# Mutating an antibody Fv against a LysR substrate-binding domain-containing protein

The target is a bacterial LysR substrate-binding domain-containing protein.

Target sequence: MIKAEFGMIDEIDPKKDYSAYEPQNYHCIAIDDDLYLNAWWPKLLLMQTYFHSLDHPSQALARHGVTLIPPRSLPAFQEIVLSDRRINQDDQLVDLALKIQAAIDNQKFMIHYGV

Starting Fv, numbered sequentially along each chain: VH: EVQLVESGGGLVQPGRSLRLSCAASGFTFSDDNMHWVRQAPGKGLEWVSGIIHKKGRIGYADSVKGRFIISRDNAKNSLHLQMNSLRVEDTALYYCAKKQTSYDSESDETVYPYETVWGQGTTVTVSS VL: QSVLTQPPSVSGAPGQRVTISCTGSSSSIEYITFVHWYQQLPGTAPKLLIYDNDERPSGVPDRFSGSKSGTSASLAITGLQAEDEADYYCQSYDVLKPEGVFGGGTRLTVL

All structures and changes in binding described here are predictions, not measurements.

## Heavy-chain T101Y and light-chain S28N

Q: How does the starting design, the first reference, respond to heavy-chain T101Y and light-chain S28N?

A: The modelled interface deteriorates sharply. In the reference, heavy-chain Thr101 in CDR-H3 rests against target Gln89, while light-chain Ser28 in CDR-L1 has no lasting contact. The mutant cannot be placed reliably on the target, so contacts cannot show which mutation is responsible.

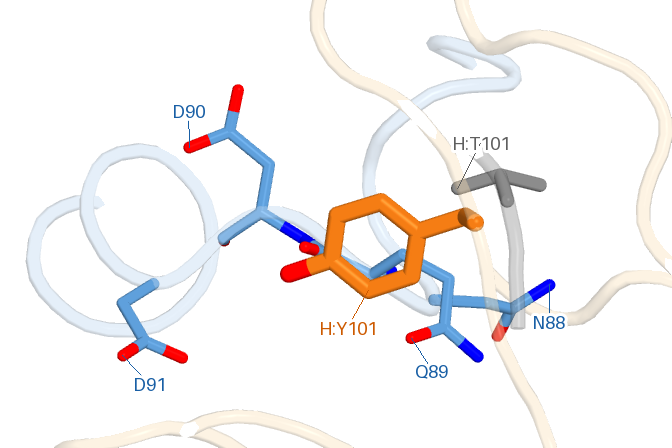
Heavy-chain T101Y overlaid on the reference pose, with the old side chain gray, the new one orange and target Asn88 to Asp91 blue. In every panel, a dashed line is a polar contact in that particular model; some don't hold up in repeat predictions, and the text doesn't count them.

## Heavy-chain T110Y and light-chain L96F

Q: What do the aromatic rings of heavy-chain T110Y and light-chain L96F do?

A: They are predicted to destabilize the complex. Light-chain Leu96 in CDR-L3 lies against Ala97, Leu98 and Gln101 on a target helix, and phenylalanine keeps only the first two. Heavy-chain position 110 engages the target in neither form, so a poorer fit against that helix is the likelier cause.

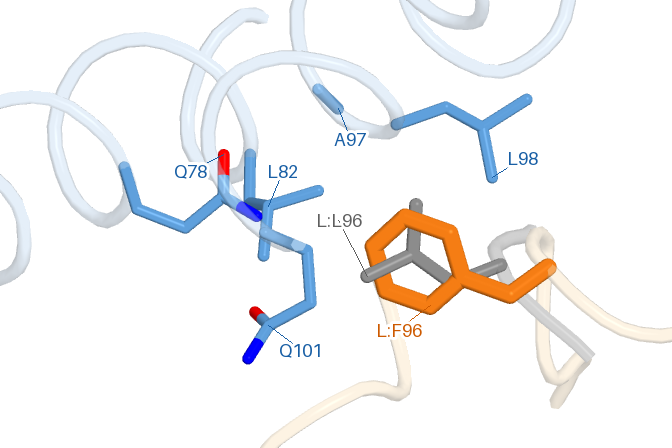
Light-chain L96F beside target Ala97, Leu98 and Gln101.

## Heavy-chain T101Y and light-chain E55D

Q: What happens when heavy-chain T101Y is paired with light-chain E55D?

A: The modelled interface improves, and this mutant becomes the reference. Where threonine met only target Gln89, heavy-chain Tyr101 lies against both Asn88 and Gln89, with a hydrogen bond to the first and a backbone hydrogen bond to the second. In CDR-L2, the shorter light-chain Asp55 preserves the salt bridge to target Arg85.

The tyrosine's wider reach may explain the gain, though neither mutation is tested alone. The result also casts suspicion on light-chain S28N in the first mutant.

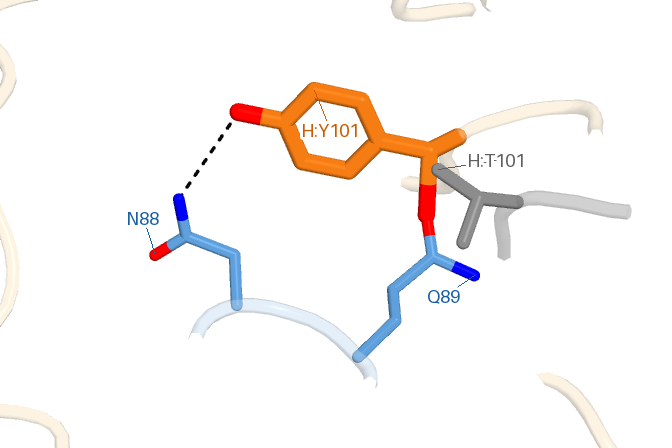
Heavy-chain T101Y with target Asn88 and Gln89.

## Heavy-chain N33G and light-chain V95T

Q: How do heavy-chain N33G and light-chain V95T fare?

A: They are predicted to be very harmful. Glycine removes the faint contact of heavy-chain Asn33, in CDR-H1, with target Asn88, and heavy-chain Lys54 loses its backbone hydrogen bond to target Asp91. Light-chain Thr95 in CDR-L3 keeps valine's contact with target Ile87 and adds Val94. A hydroxyl may be costly between these hydrophobic residues, or glycine may loosen its loop.

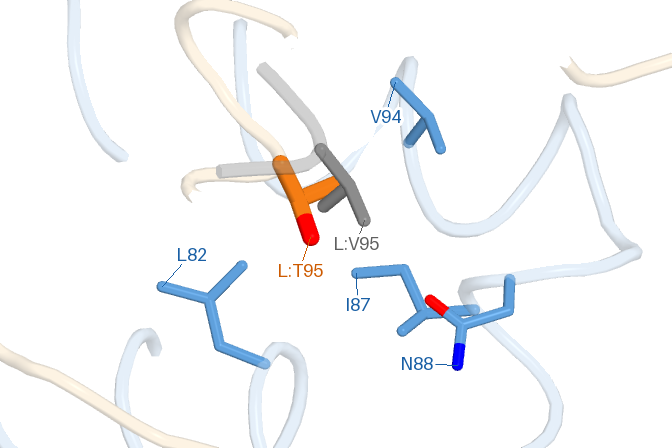
Light-chain V95T near target Ile87 and Val94.

## Heavy-chain D108P and light-chain T33Y

Q: What follows from heavy-chain D108P and light-chain T33Y?

A: The pair is predicted to stabilize the complex and is carried forward in the new reference. Light-chain Thr33 in CDR-L1 touches only target Ser83, whereas tyrosine spreads across Glu79, Leu82 and Ser83 and hydrogen-bonds to Glu79. A ring with a polar tip seems well suited to this partly hydrophobic, partly polar helix face.

Heavy-chain Pro108 gives up aspartate's contact with target Leu35. It may stiffen CDR-H3, however, so the credit cannot go to tyrosine alone.

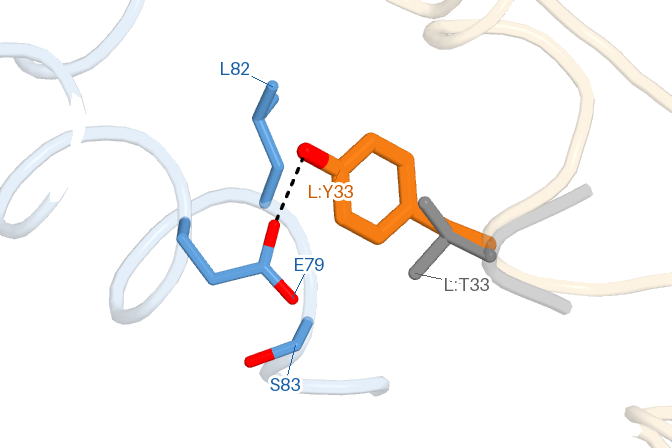
Light-chain T33Y with target Glu79, Leu82 and Ser83.

## Light-chain Y33H and F34E

Q: What is the effect of the neighbouring light-chain mutations Y33H and F34E?

A: The modelled interface deteriorates. Light-chain His33 holds none of tyrosine's contacts, and light-chain Glu34 loses phenylalanine's packing against target Ser83, Asp84 and Arg85. Histidine may be too short to reach target Glu79, while glutamate replaces a broad ring with a charge that target Asp84 could repel.

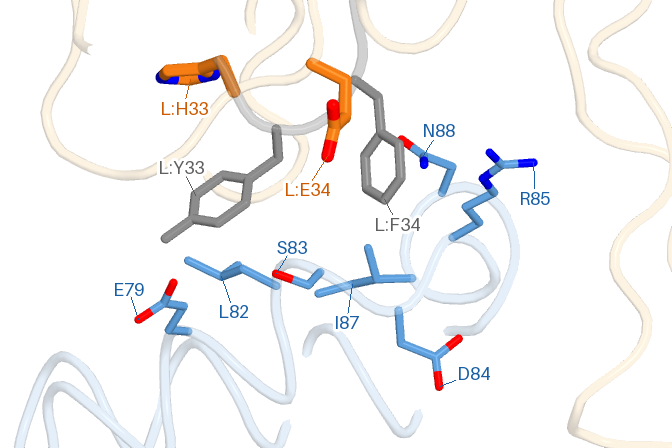
Light-chain Y33H and F34E near target Glu79 and Leu82 to Arg85.

## Heavy-chain I52K and E115T

Q: How does the complex respond to heavy-chain I52K and E115T?

A: These mutations are predicted to destabilize it greatly. Neither heavy-chain Ile52 in CDR-H2 nor Glu115 in CDR-H3 consistently touches the target, and the mutant's placement is uncertain, so contacts offer no explanation. The original residues may support the shape of their loops.

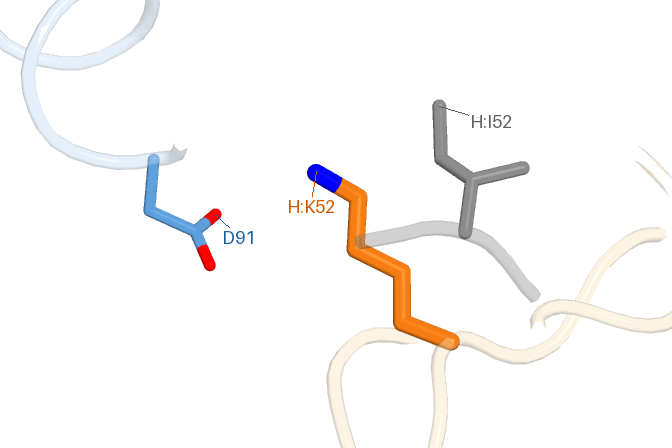
Heavy-chain I52K overlaid on the reference pose, near target Asp91.

## Light-chain E30K and D94N

Q: What comes of replacing two acids through light-chain E30K and D94N?

A: The change is predicted to be harmless but no help, so the reference stays. These CDR-L1 and CDR-L3 positions make no lasting target contact before or after, which probably explains why their charge matters little.

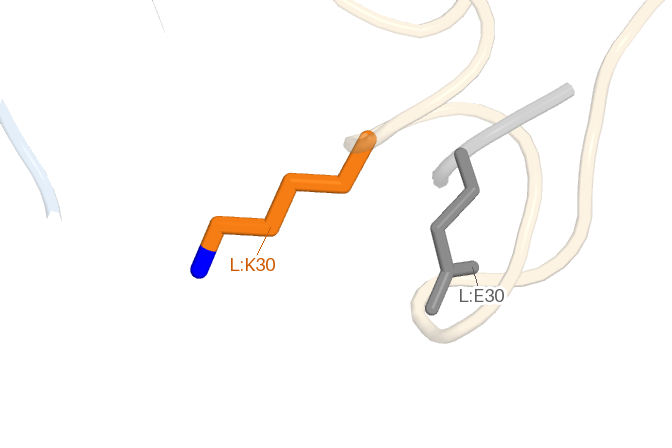
Light-chain E30K, with the reference overlaid on the mutant's pose and no target residue close enough to draw.

## Heavy-chain K55N and Y101L

Q: Where do heavy-chain K55N and Y101L lead?

A: They are predicted to be harmful. Heavy-chain Lys55 in CDR-H2 forms a salt bridge with target Asp95 and holds Asp91 through packing and a backbone hydrogen bond, but asparagine only grazes Asp95. Heavy-chain Leu101 loses tyrosine's hold on target Asn88 and Gln89. Either the missing charge or the missing ring could be responsible, and new contacts elsewhere apparently do not compensate.

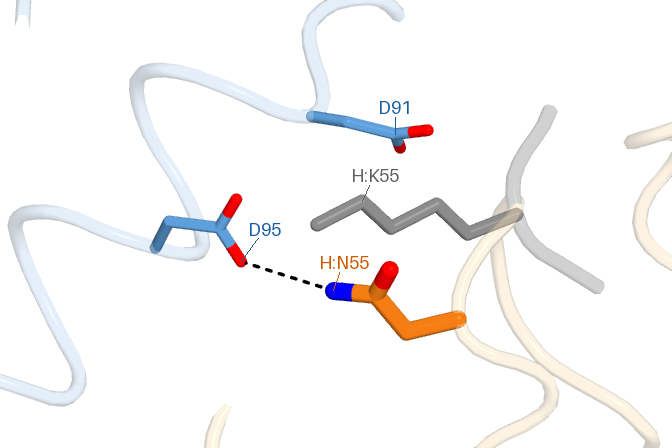
Heavy-chain K55N with target Asp91 and Asp95.

## Heavy-chain H53L and light-chain Y31G

Q: What do heavy-chain H53L and light-chain Y31G bring?

A: The modelled interface is about as good as before, and the reference is kept. Heavy-chain His53 in CDR-H2 hydrogen-bonds to the backbone of target Ile87, Asn88 and Gln89. Leucine cannot, but it still fits against target Gln89, Asp91 and Val94. Gains elsewhere, including a bond from heavy-chain Asn33 to the target Asn88 backbone, may offset the loss. Light-chain Tyr31 in CDR-L1 has no stable contact to lose in this reference.

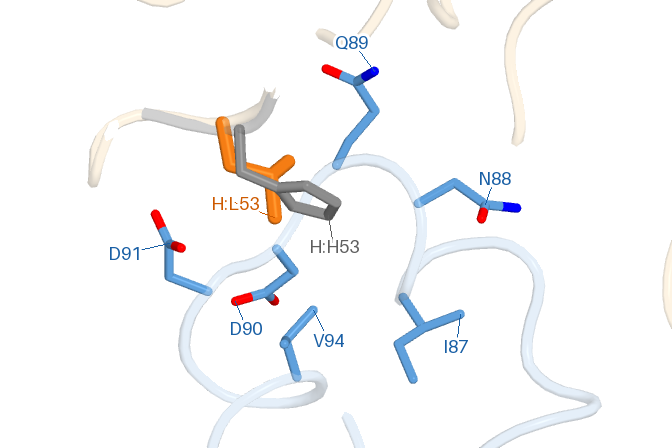
Heavy-chain H53L beside target Ile87 to Asp91 and Val94.

## Heavy-chain E109A and light-chain F34W

Q: How does a mutant with heavy-chain E109A and light-chain F34W compare?

A: It is predicted to leave the stability of the complex about unchanged and is not adopted. Light-chain Trp34 retains phenylalanine's contacts with target Ser83, Asp84 and Arg85, reaches Asn88 and hydrogen-bonds to the Leu82 backbone. Heavy-chain position 109 in CDR-H3 stays unengaged. A larger ring seems acceptable, though the added contacts bring no evident net gain.

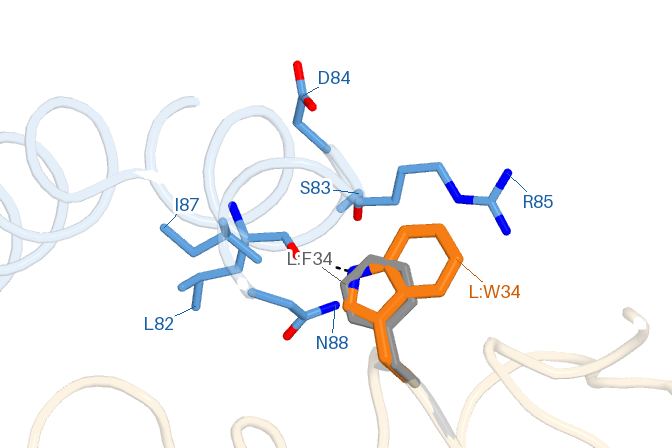
Light-chain F34W with target Leu82 to Arg85, Ile87 and Asn88.

## Heavy-chain R57M and light-chain L96F

Q: What if light-chain L96F comes with heavy-chain R57M?

A: The modelled interface deteriorates severely, leaving no trustworthy pose. In the reference, heavy-chain Arg57 in CDR-H2 forms salt bridges with target Asp91 and Asp95 and touches Val94. Uncharged methionine cannot make those bridges, which plausibly compounds a poor fit of light-chain Phe96.

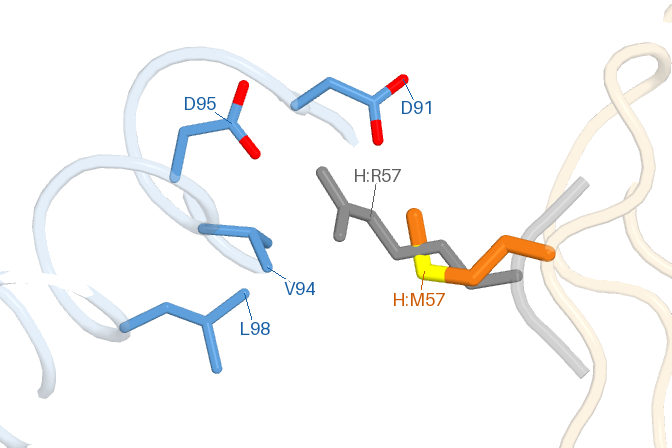
Heavy-chain R57M overlaid on the reference pose, near target Asp91, Val94 and Asp95.

## Heavy-chain E109V and light-chain L96V

Q: What results from two valines, heavy-chain E109V and light-chain L96V?

A: They are predicted to destabilize the complex strongly. Light-chain Leu96 nestles against target Leu82, Ala97 and Leu98, whereas valine meets only Gln101. Heavy-chain Arg57 also loses both salt bridges. Heavy-chain position 109 again makes no steady contact, so the likelier cause is that valine is too short for the hydrophobic patch.

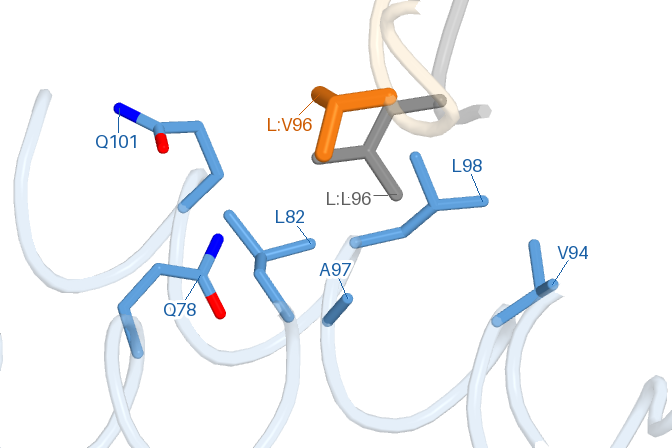
Light-chain L96V with target Leu82, Ala97, Leu98 and Gln101.

## Heavy-chain K99G and light-chain P98S

Q: How do heavy-chain K99G and light-chain P98S affect the design?

A: The combination is predicted to be very harmful, and no dependable pose emerges. Contacts do not explain this, since neither heavy-chain Lys99 nor light-chain Pro98 steadily engages the target. Adding glycine to CDR-H3 and removing proline from CDR-L3 could make those loops too flexible.

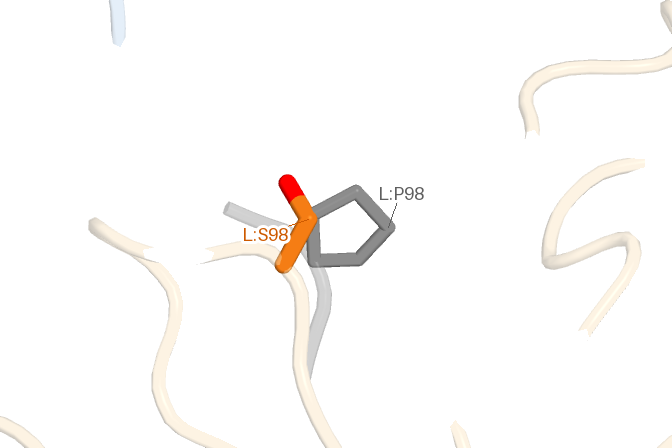
Light-chain P98S overlaid on the reference pose, with no target residue near enough to show.

## Heavy-chain R57Y and light-chain V95Y

Q: What happens with two tyrosines, heavy-chain R57Y and light-chain V95Y?

A: The modelled interface deteriorates greatly, and the binder shifts. Heavy-chain Tyr57 trades the salt bridges to target Asp91 and Asp95 for a hydrogen bond to Gln78 and contacts with Leu82 and Gln101. Light-chain Tyr95 leaves target Ile87 and only brushes Gln101. Lost charge, added bulk or both may drive the move.

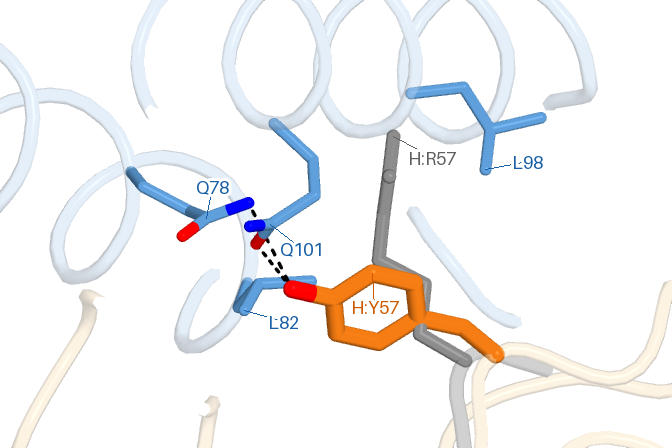
Heavy-chain R57Y near target Gln78, Leu82 and Gln101, with the reference overlaid on the mutant's pose.

## Heavy-chain Y101F and light-chain Y33G

Q: What is the outcome of heavy-chain Y101F with light-chain Y33G?

A: Together they are predicted to be highly harmful, and the pose moves. Heavy-chain Phe101 still lies against target Asn88 and Gln89 but lacks the hydrogen bond to Asn88. Light-chain Gly33 loses all contact with target Glu79, Leu82 and Ser83. Losing a whole ring probably costs more than losing a hydroxyl, although this mutant cannot separate the two.

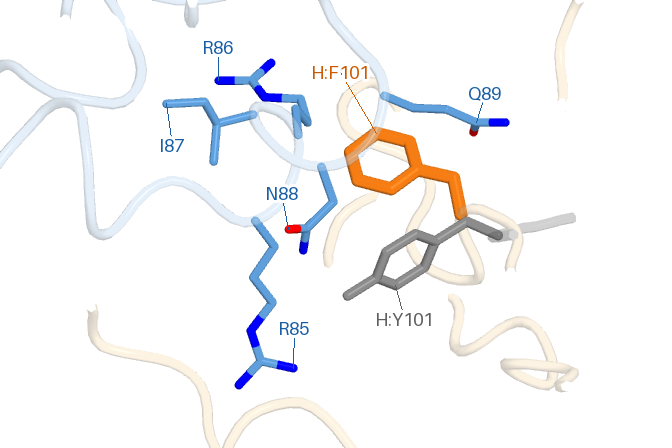
Heavy-chain Y101F beside target Arg85 to Gln89.

## Heavy-chain K54P and light-chain Y33K

Q: How do heavy-chain K54P and light-chain Y33K turn out?

A: They are predicted to destabilize the complex. Light-chain Lys33 forms a salt bridge with target Glu79 and keeps Leu82, but loses Ser83. In CDR-H2, heavy-chain Pro54 loses lysine's backbone hydrogen bond to target Asp91, as might be expected of a residue with no amide hydrogen. Adjacent heavy-chain His53 also loses bonds, suggesting that proline disturbs the loop.

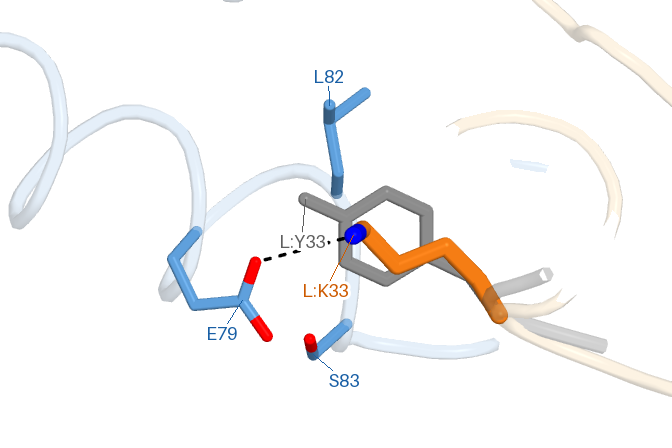
Light-chain Y33K with target Glu79, Leu82 and Ser83.

## Heavy-chain T101Y and D108P with light-chain T33Y and E55D

The best design carries these four mutations. Its interface is modelled with confidence and improves greatly on that of the starting design.

Final sequence: VH: EVQLVESGGGLVQPGRSLRLSCAASGFTFSDDNMHWVRQAPGKGLEWVSGIIHKKGRIGYADSVKGRFIISRDNAKNSLHLQMNSLRVEDTALYYCAKKQYSYDSESPETVYPYETVWGQGTTVTVSS VL: QSVLTQPPSVSGAPGQRVTISCTGSSSSIEYIYFVHWYQQLPGTAPKLLIYDNDDRPSGVPDRFSGSKSGTSASLAITGLQAEDEADYYCQSYDVLKPEGVFGGGTRLTVL

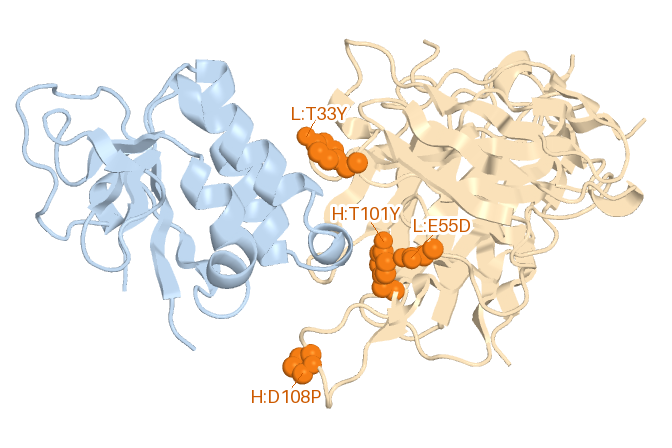
The final complex, with the target pale blue, the binder pale orange and the mutated side chains as orange spheres.

The predictions favor tyrosines at heavy-chain position 101, against target Asn88 and Gln89, and at light-chain position 33, across target Glu79, Leu82 and Ser83. They also favor complementary charges: heavy-chain Lys55 and Arg57 facing target Asp91 and Asp95, and light-chain Asp52 and Asp55 facing target Arg85.

Among light-chain hydrophobic residues, Val95 appears to suit target Ile87, and Leu96 the patch of target Leu82, Ala97 and Leu98. Light-chain position 34 seems to accept phenylalanine or tryptophan, and heavy-chain position 53 histidine or leucine.

Because the mutations come in pairs, each warning is an inference. The predictions argue against removing the CDR-H2 positive charges or the two interface tyrosines, resizing light-chain Leu96, putting an acid at light-chain position 34, or making light-chain position 95 polar or bulky. They also favor keeping proline out of heavy-chain position 54 and preserving residues that may shape the loops without touching the target, such as heavy-chain Ile52 and Lys99 and light-chain Pro98.